# Designing a nanobody against a Novosphingobium phage tail protein

Target, a phage tail protein from Novosphingobium: MAFAGASGKAIYVSQNSPLPVTSNACPAIPLSGTTSANLIAGPYTPIIGRSAILTLSGDWSGMVQLSRSTDGGGTRQPITLGGAPWALFSTNCCESVWDESDAAARLYLEITLTSGTLTYRLSQ

Starting nanobody, numbered sequentially along the chain: QVQLVESGGGLVQAGGSLRLSCAASGFDLSYYNTAWYRQAPGKEREWVAAIQKTGRFKKYADSVKGRFTISRDNAKNTVYLQMNSLKPEDTAVYYCYVESTPDYWGQGTQVTVSA

This is the structural model for those sequences.
Amino acid sequence: MAFAGASGKAIYVSQNSPLPVTSNACPAIPLSGTTSANLIAGPYTPIIGRSAILTLSGDWSGMVQLSRSTDGGGTRQPITLGGAPWALFSTNCCESVWDESDAAARLYLEITLTSGTLTYRLSQ
Amino acid sequence: QVQLVESGGGLVQAGGSLRLSCAASGFDLSYYNTAWYRQAPGKEREWVAAIQKTGRFKKYADSVKGRFTISRDNAKNTVYLQMNSLKPEDTAVYYCYVESTPDYWGQGTQVTVSA
Repeated sequence: MAFAGASGKAIYVSQNSPLPVTSNACPAIPLSGTTSANLIAGPYTPIIGRSAILTLSGDWSGMVQLSRSTDGGGTRQPITLGGAPWALFSTNCCESVWDESDAAARLYLEITLTSGTLTYRLSQ
Repeated sequence: QVQLVESGGGLVQAGGSLRLSCAASGFDLSYYNTAWYRQAPGKEREWVAAIQKTGRFKKYADSVKGRFTISRDNAKNTVYLQMNSLKPEDTAVYYCYVESTPDYWGQGTQVTVSA
């Protein structure tokens, strides 16, 4: 549910019980699709303070790298963790991959396929 | 202005434990991913462990998995490396690293593990 409260139950929005979240409380629109070719999927606009979950499925070979831009997509950088590679996959997964804290950031999946068909979903 | 101060290094026998600390001043670590690197004599500096700014995601080099634990206490503006089951191969200068622009390195703390 897009507006489930902290306890998972529905919350009525009123003057006496406003939404408990900021302007970024709505679920981000998932970044999803299916491809048999190389693809840079995105931008994905993350919700600050929630983990992004990456689901990869299908019968495919190649690499999927989560990357990040803070300049509107002009440059993208592979996500690292303390200088080490991070969020780089060569197999199917369903994993929490990133917590974003910069409202300017946009996320991308950089997909390089050697064979097959990949189905992907980045969501929060 | 910006300062990273590592501490907790020293001499320890194989099988022993040490806890390294990296205290930051002049900026707030809670905005940045951090890591520990190490450099043995005559070798290139190598990544050891990393932790996301919120503490949620951690990664370890294969050589230290199961023995080392990275952690952070943002209220104390400090990152830690708990090193257990130390081996002579862990002997190195250990550096604190902050993944920012520009990135920052501490001055290093020596860890020596004797047989």

All structures and binding outcomes here are computed predictions, not measurements.

## Trial 1: Q52->S, F57->Y and P102->D

The starting nanobody is the first template. In its CDR2, Q52 touches target L81 and hydrogen-bonds to the target's D99 backbone, while F57 rests against target W86 and S96 through D99. P102, in CDR3, has no lasting contact.

The variant comes out ahead in the prediction and becomes the template. Y57 keeps the ring's contacts and adds hydrogen bonds to target S96, D99 and the W98 backbone. S52 only grazes target L81, and D102 stays unengaged. The tyrosine hydroxyl is a plausible source of the gain, though no substitution is tested alone.

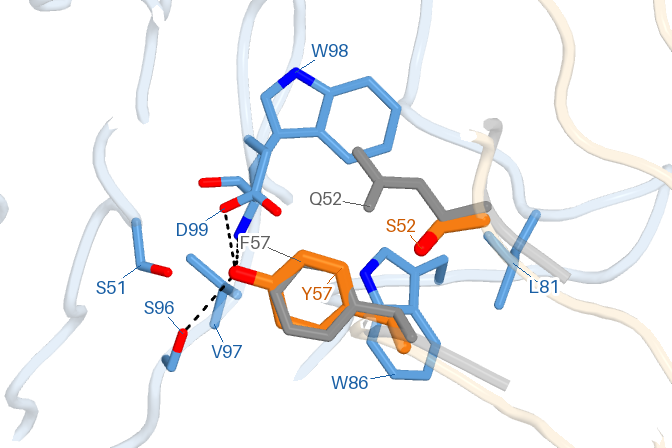
F57->Y and Q52->S near target L81, W86 and S96 through D99, with old side chains gray, new ones orange and target residues blue. The close-ups each come from a single predicted structure, whose polar contacts are dashed; some don't hold up in repeat predictions, and the text doesn't count them.

## Trial 2: L29->I, K53->T and Y57->I

L29, in CDR1, makes no persistent contact. K53, in CDR2, brushes target W98, D99 and S101, and Y57 has the contacts just described.

This combination comes out far behind the template in the prediction, with no reliable binding arrangement. Losing the tyrosine's ring and hydroxyl is a likely cause, but the three effects cannot be separated.

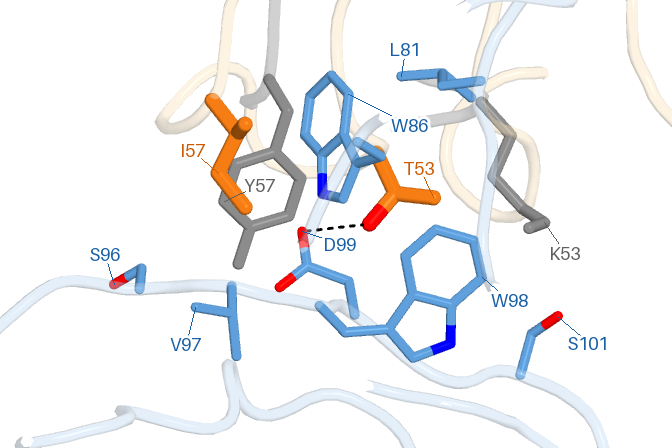
Y57->I and K53->T near target W86, S96 through D99 and S101.

## Trial 3: Y97->D

The binder's Y97, at the base of CDR3, lies against target G82.

Aspartate falls far behind in the prediction, and the nanobody cannot be placed with confidence. Glycine exposes its backbone, which a broad ring can cover. A short, charged side chain probably covers it poorly and is costly to bury.

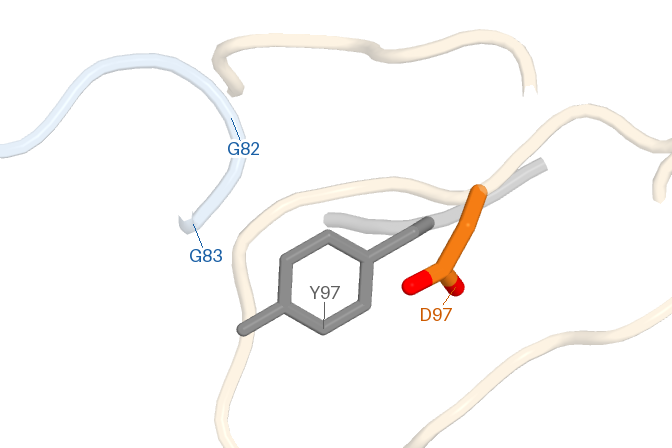
Y97->D beside target G82 and G83.

## Trial 4: R56->N, Y57->I and Y97->L

R56, in CDR2, hydrogen-bonds to target S51 and forms a salt bridge with target D99. The binder's Y57 and Y97 cover the target's W86 patch and G82, respectively.

The prediction puts this variant far behind, without a dependable pose. A charge pair and two rings disappear together, and any of these losses could matter.

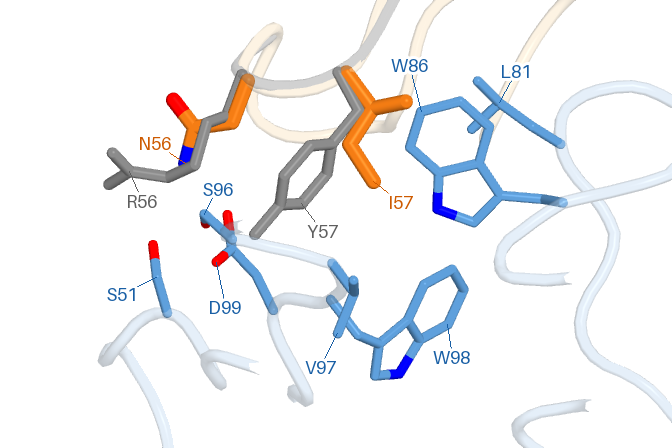
Y57->I and R56->N near target S51, W86 and D99, with the variant overlaid on the template's pose.

## Trial 5: Y57->I

Here only the binder's Y57 changes, giving up the ring that spans target W86 and S96 through D99.

On its own, isoleucine comes out far behind in the prediction and yields no trustworthy complex. It is hydrophobic but lacks a flat face and a hydrogen-bonding group, which this patch seems to favor. This substitution could be enough to explain trials 2 and 4.

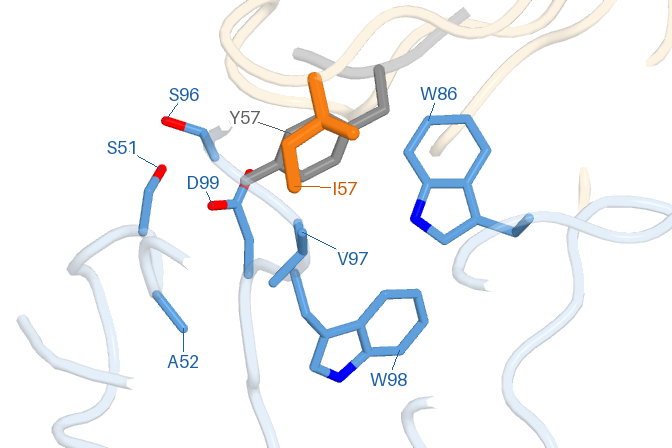
Y57->I beside target W86 and S96 through D99.

## Trial 6: S52->K, Y57->S and Y97->F

In the template, S52 skims target L81, Y57 lies against the target's W86 patch, and Y97 meets target G82.

Together the substitutions land far behind in the prediction, leaving the pose uncertain. Serine retains a hydroxyl but is probably too short to reach tyrosine's partners. The individual effects of K52 and F97 remain unknown.

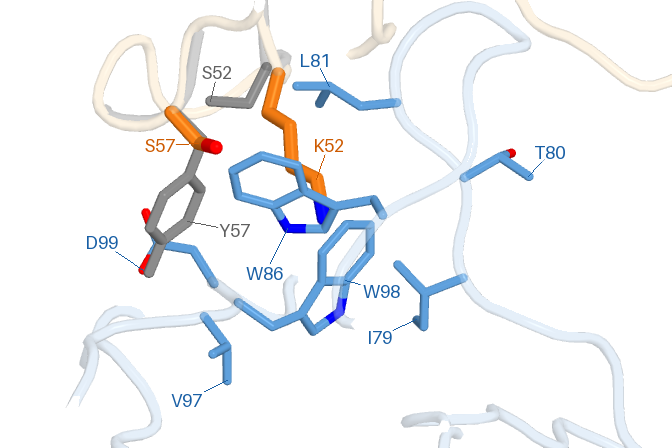
Y57->S and S52->K near target L81, W86 and D99, superimposed on the template's pose.

## Trial 7: S52->N, K53->N and Y57->I

The binder's S52 and K53 make only glancing contacts, with target L81 and with target W98, D99 and S101. Y57 both covers and hydrogen-bonds to its patch.

The variant comes out behind in the prediction, though less severely than Y57->I alone. I57 touches target W86, V97 and W98 but makes no hydrogen bonds. N52 hydrogen-bonds to target D99, and N53 brushes target D99 and S101. The new bond may partly offset the missing tyrosine.

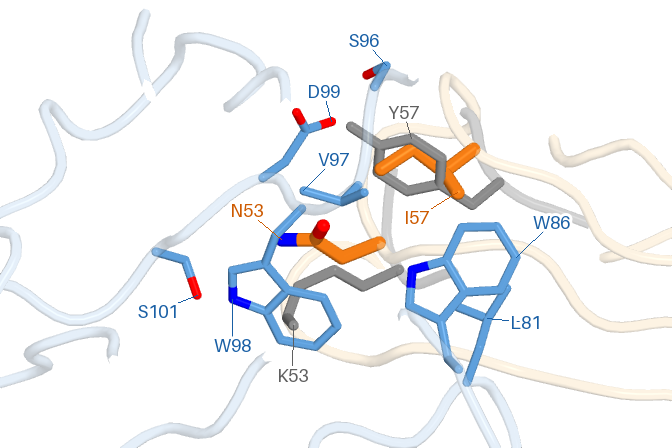
Y57->I and K53->N near target W86, W98, D99 and S101.

## Trial 8: A50->Q, R56->S and Y57->W

A50, in CDR2, sits against target L81. The binder's R56 pairs with target S51 and D99, and Y57 contacts target W86 and S96 through D99.

In the prediction this set trails far behind, with no convincing placement. Glutamine may crowd target L81, serine cannot form the salt bridge, and tryptophan may be too bulky. The trial does not tell us whether tryptophan alone would be tolerated.

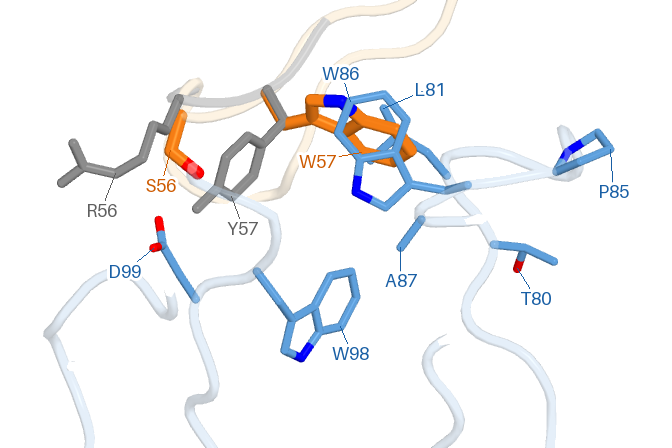
Y57->W and R56->S near target L81, W86, W98 and D99, overlaid on the template's pose.

## Trial 9: A35->T, Y57->V and K59->D

A35, in CDR1, touches target G82. The binder's Y57 and K59 both lean on target W86, and K59 also hydrogen-bonds to the target's P85 backbone.

The result is far behind in the prediction, and no pose is well supported. Valine probably shares isoleucine's shortcomings, while aspartate cannot donate lysine's hydrogen bond. Threonine's part is unclear.

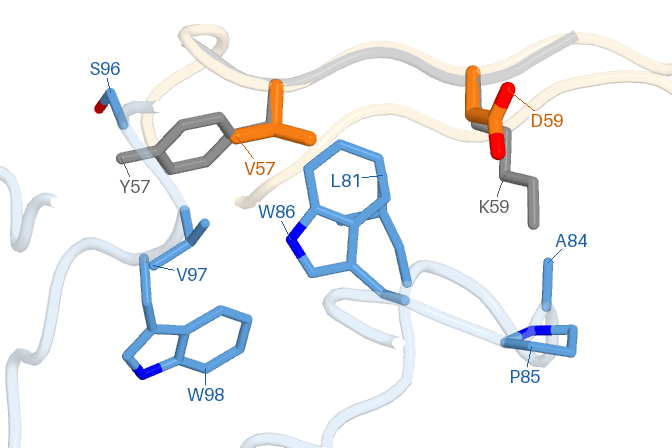
Y57->V and K59->D near target P85, W86 and S96 through W98, placed on the template's pose.

## Trial 10: Y57->L

The binder's Y57, with its hydrogen bonds to target S96, W98 and D99, is replaced by itself.

Leucine comes out far behind in the prediction, with no settled binding mode. Two differently branched aliphatic residues have now fared alike, suggesting that hydrophobicity alone is insufficient here.

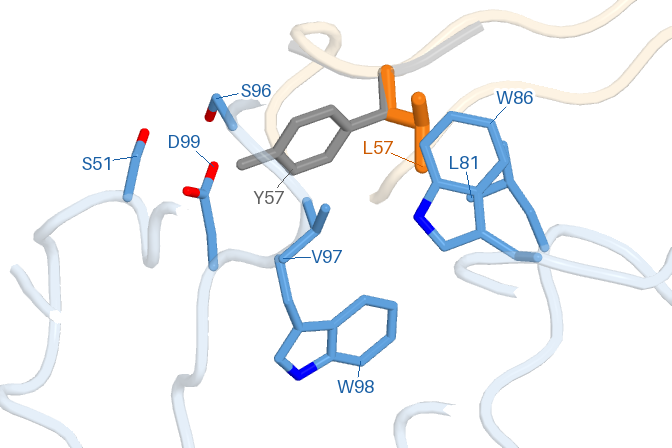
Y57->L near target W86 and S96 through D99, superimposed on the template's pose.

## Trial 11: E99->S

The binder's E99, in CDR3, lies against target T80 and G82. It hydrogen-bonds to T80 and to the backbone of G82 and G83.

Serine drops the design far behind in the prediction, and the pose becomes unreliable. Glutamate's long, forked side chain can accept several hydrogen bonds from this loop, which serine probably cannot span.

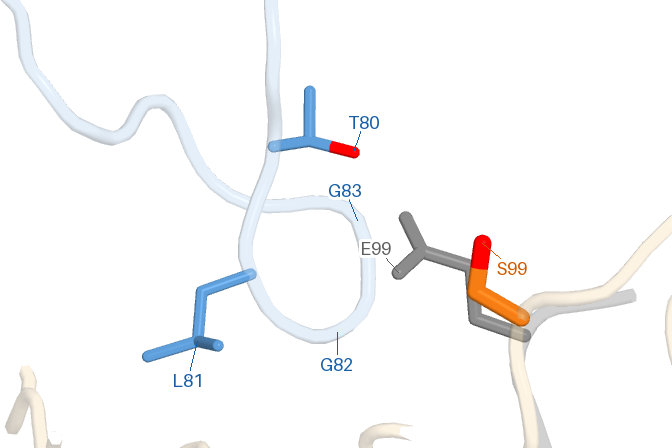
E99->S beside target T80 through G83.

## Trial 12: K53->L

The binder's K53 has only fleeting contact with target W98, D99 and S101.

Leucine comes out ahead in the prediction and joins the template. L53 and the binder's T54 now nestle against target D99, R56 settles against target S51, and the binder's Y31 backbone hydrogen-bonds to target S101. Y57 loses its hydrogen bond to target D99. A closer fit seems to outweigh both that loss and the removal of a positive charge loosely placed near the aspartate.

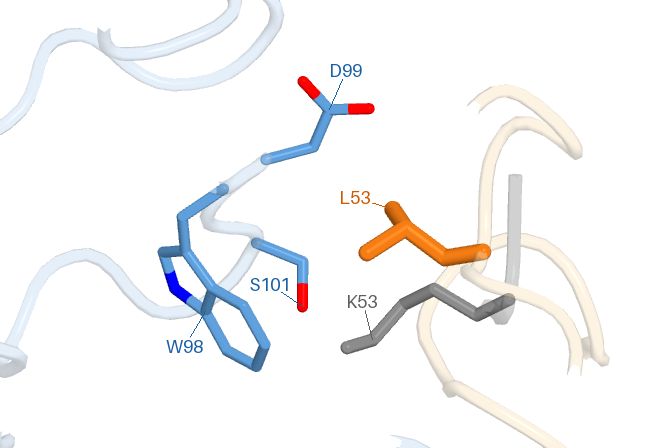
K53->L beside target W98, D99 and S101.

## Trial 13: R56->G

The binder's R56 rests against target S51 and keeps its salt bridge with target D99.

With glycine, the design is far behind in the prediction and has no credible pose. Both contacts depend on the side chain, and glycine may also loosen CDR2. Unlike K53, this positive residue appears to be well positioned.

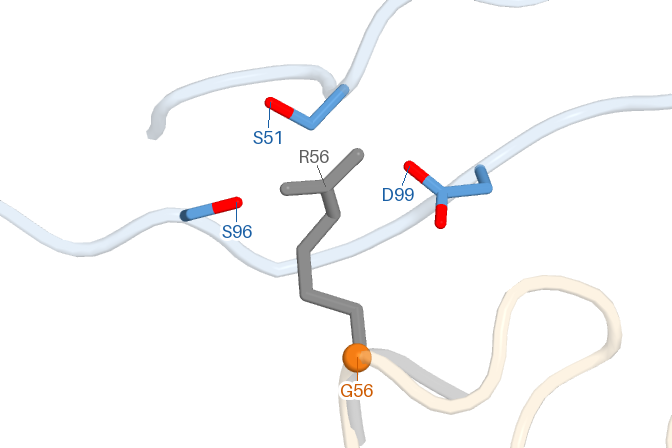
R56->G near target S51, S96 and D99, overlaid on the template's pose.

## Trial 14: T101->E

The binder's T101, in CDR3, has no stable contact with the target.

The prediction places glutamate ahead, and it is carried into the template. E101 only grazes target T70, too little to explain the gain.

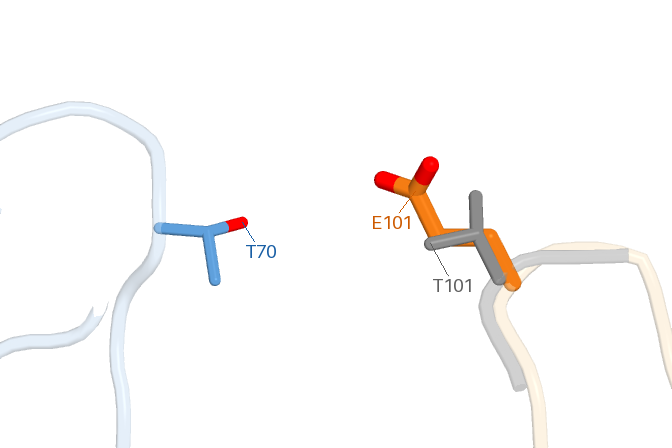
T101->E near target T70.

## Trial 15: A50->V

The methyl group of the binder's A50 meets target L81.

Valine comes out far behind in the prediction, with no secure placement. Two extra methyl groups probably overfill a tight space, which would also fit the result with glutamine in trial 8.

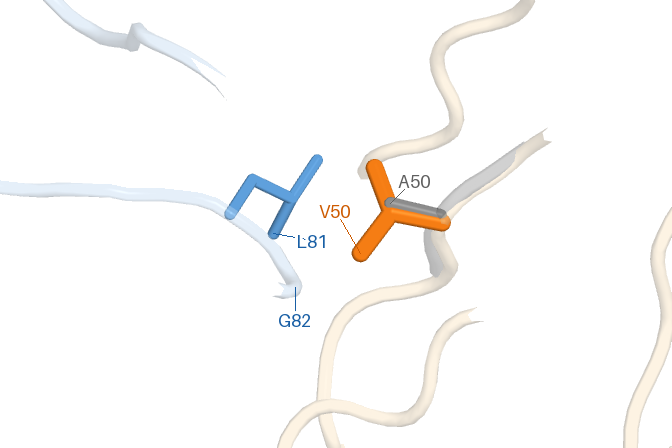
A50->V beside target L81 and G82, laid over the template's pose.

## Trial 16: D28->S

D28, in CDR1, makes no sustained contact with the target.

Serine comes out about level in the prediction, and the template keeps D28. S28 is equally unengaged, which likely explains the tie.

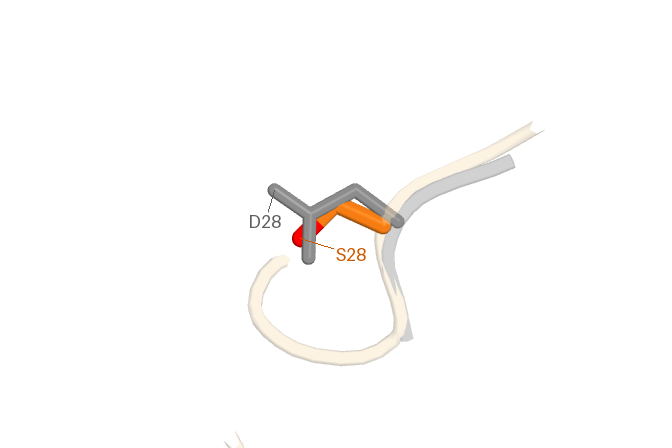
D28->S, with no target residue close enough to draw.

## The final design

The best design is the one from trial 14, carrying Q52->S, K53->L, F57->Y, T101->E and P102->D. It comes out far ahead of the start in the prediction, with a confidently modelled interface.

Final sequence: QVQLVESGGGLVQAGGSLRLSCAASGFDLSYYNTAWYRQAPGKEREWVAAISLTGRYKKYADSVKGRFTISRDNAKNTVYLQMNSLKPEDTAVYYCYVESEDDYWGQGTQVTVSA

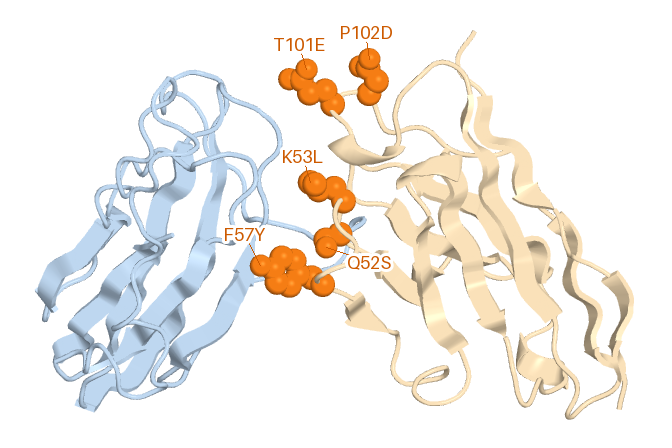
The final complex, with the target pale blue, the binder pale orange and side chains that differ from the start as orange spheres.

## What this target wants from a binder

Against target W86 and S96 through W98, the predictions favor tyrosine at binder position 57, offering both a ring and hydrogen bonds. Around target D99, they favor arginine at 56 for the salt bridge and leucine at 53 for a close fit.

Along the target's T80 through G83 loop, they favor a small residue at binder position 50, a ring at 97 and glutamate's reach at 99. The binder's N33, A35, Y37, W47, T54 and K59 also line the modelled interface, but none is tested alone. Glutamate at 101 is favored for reasons the contacts leave open.

The predictions argue against aliphatic residues at binder position 57, extra bulk at 50, aspartate at 97, and shortening R56 or E99.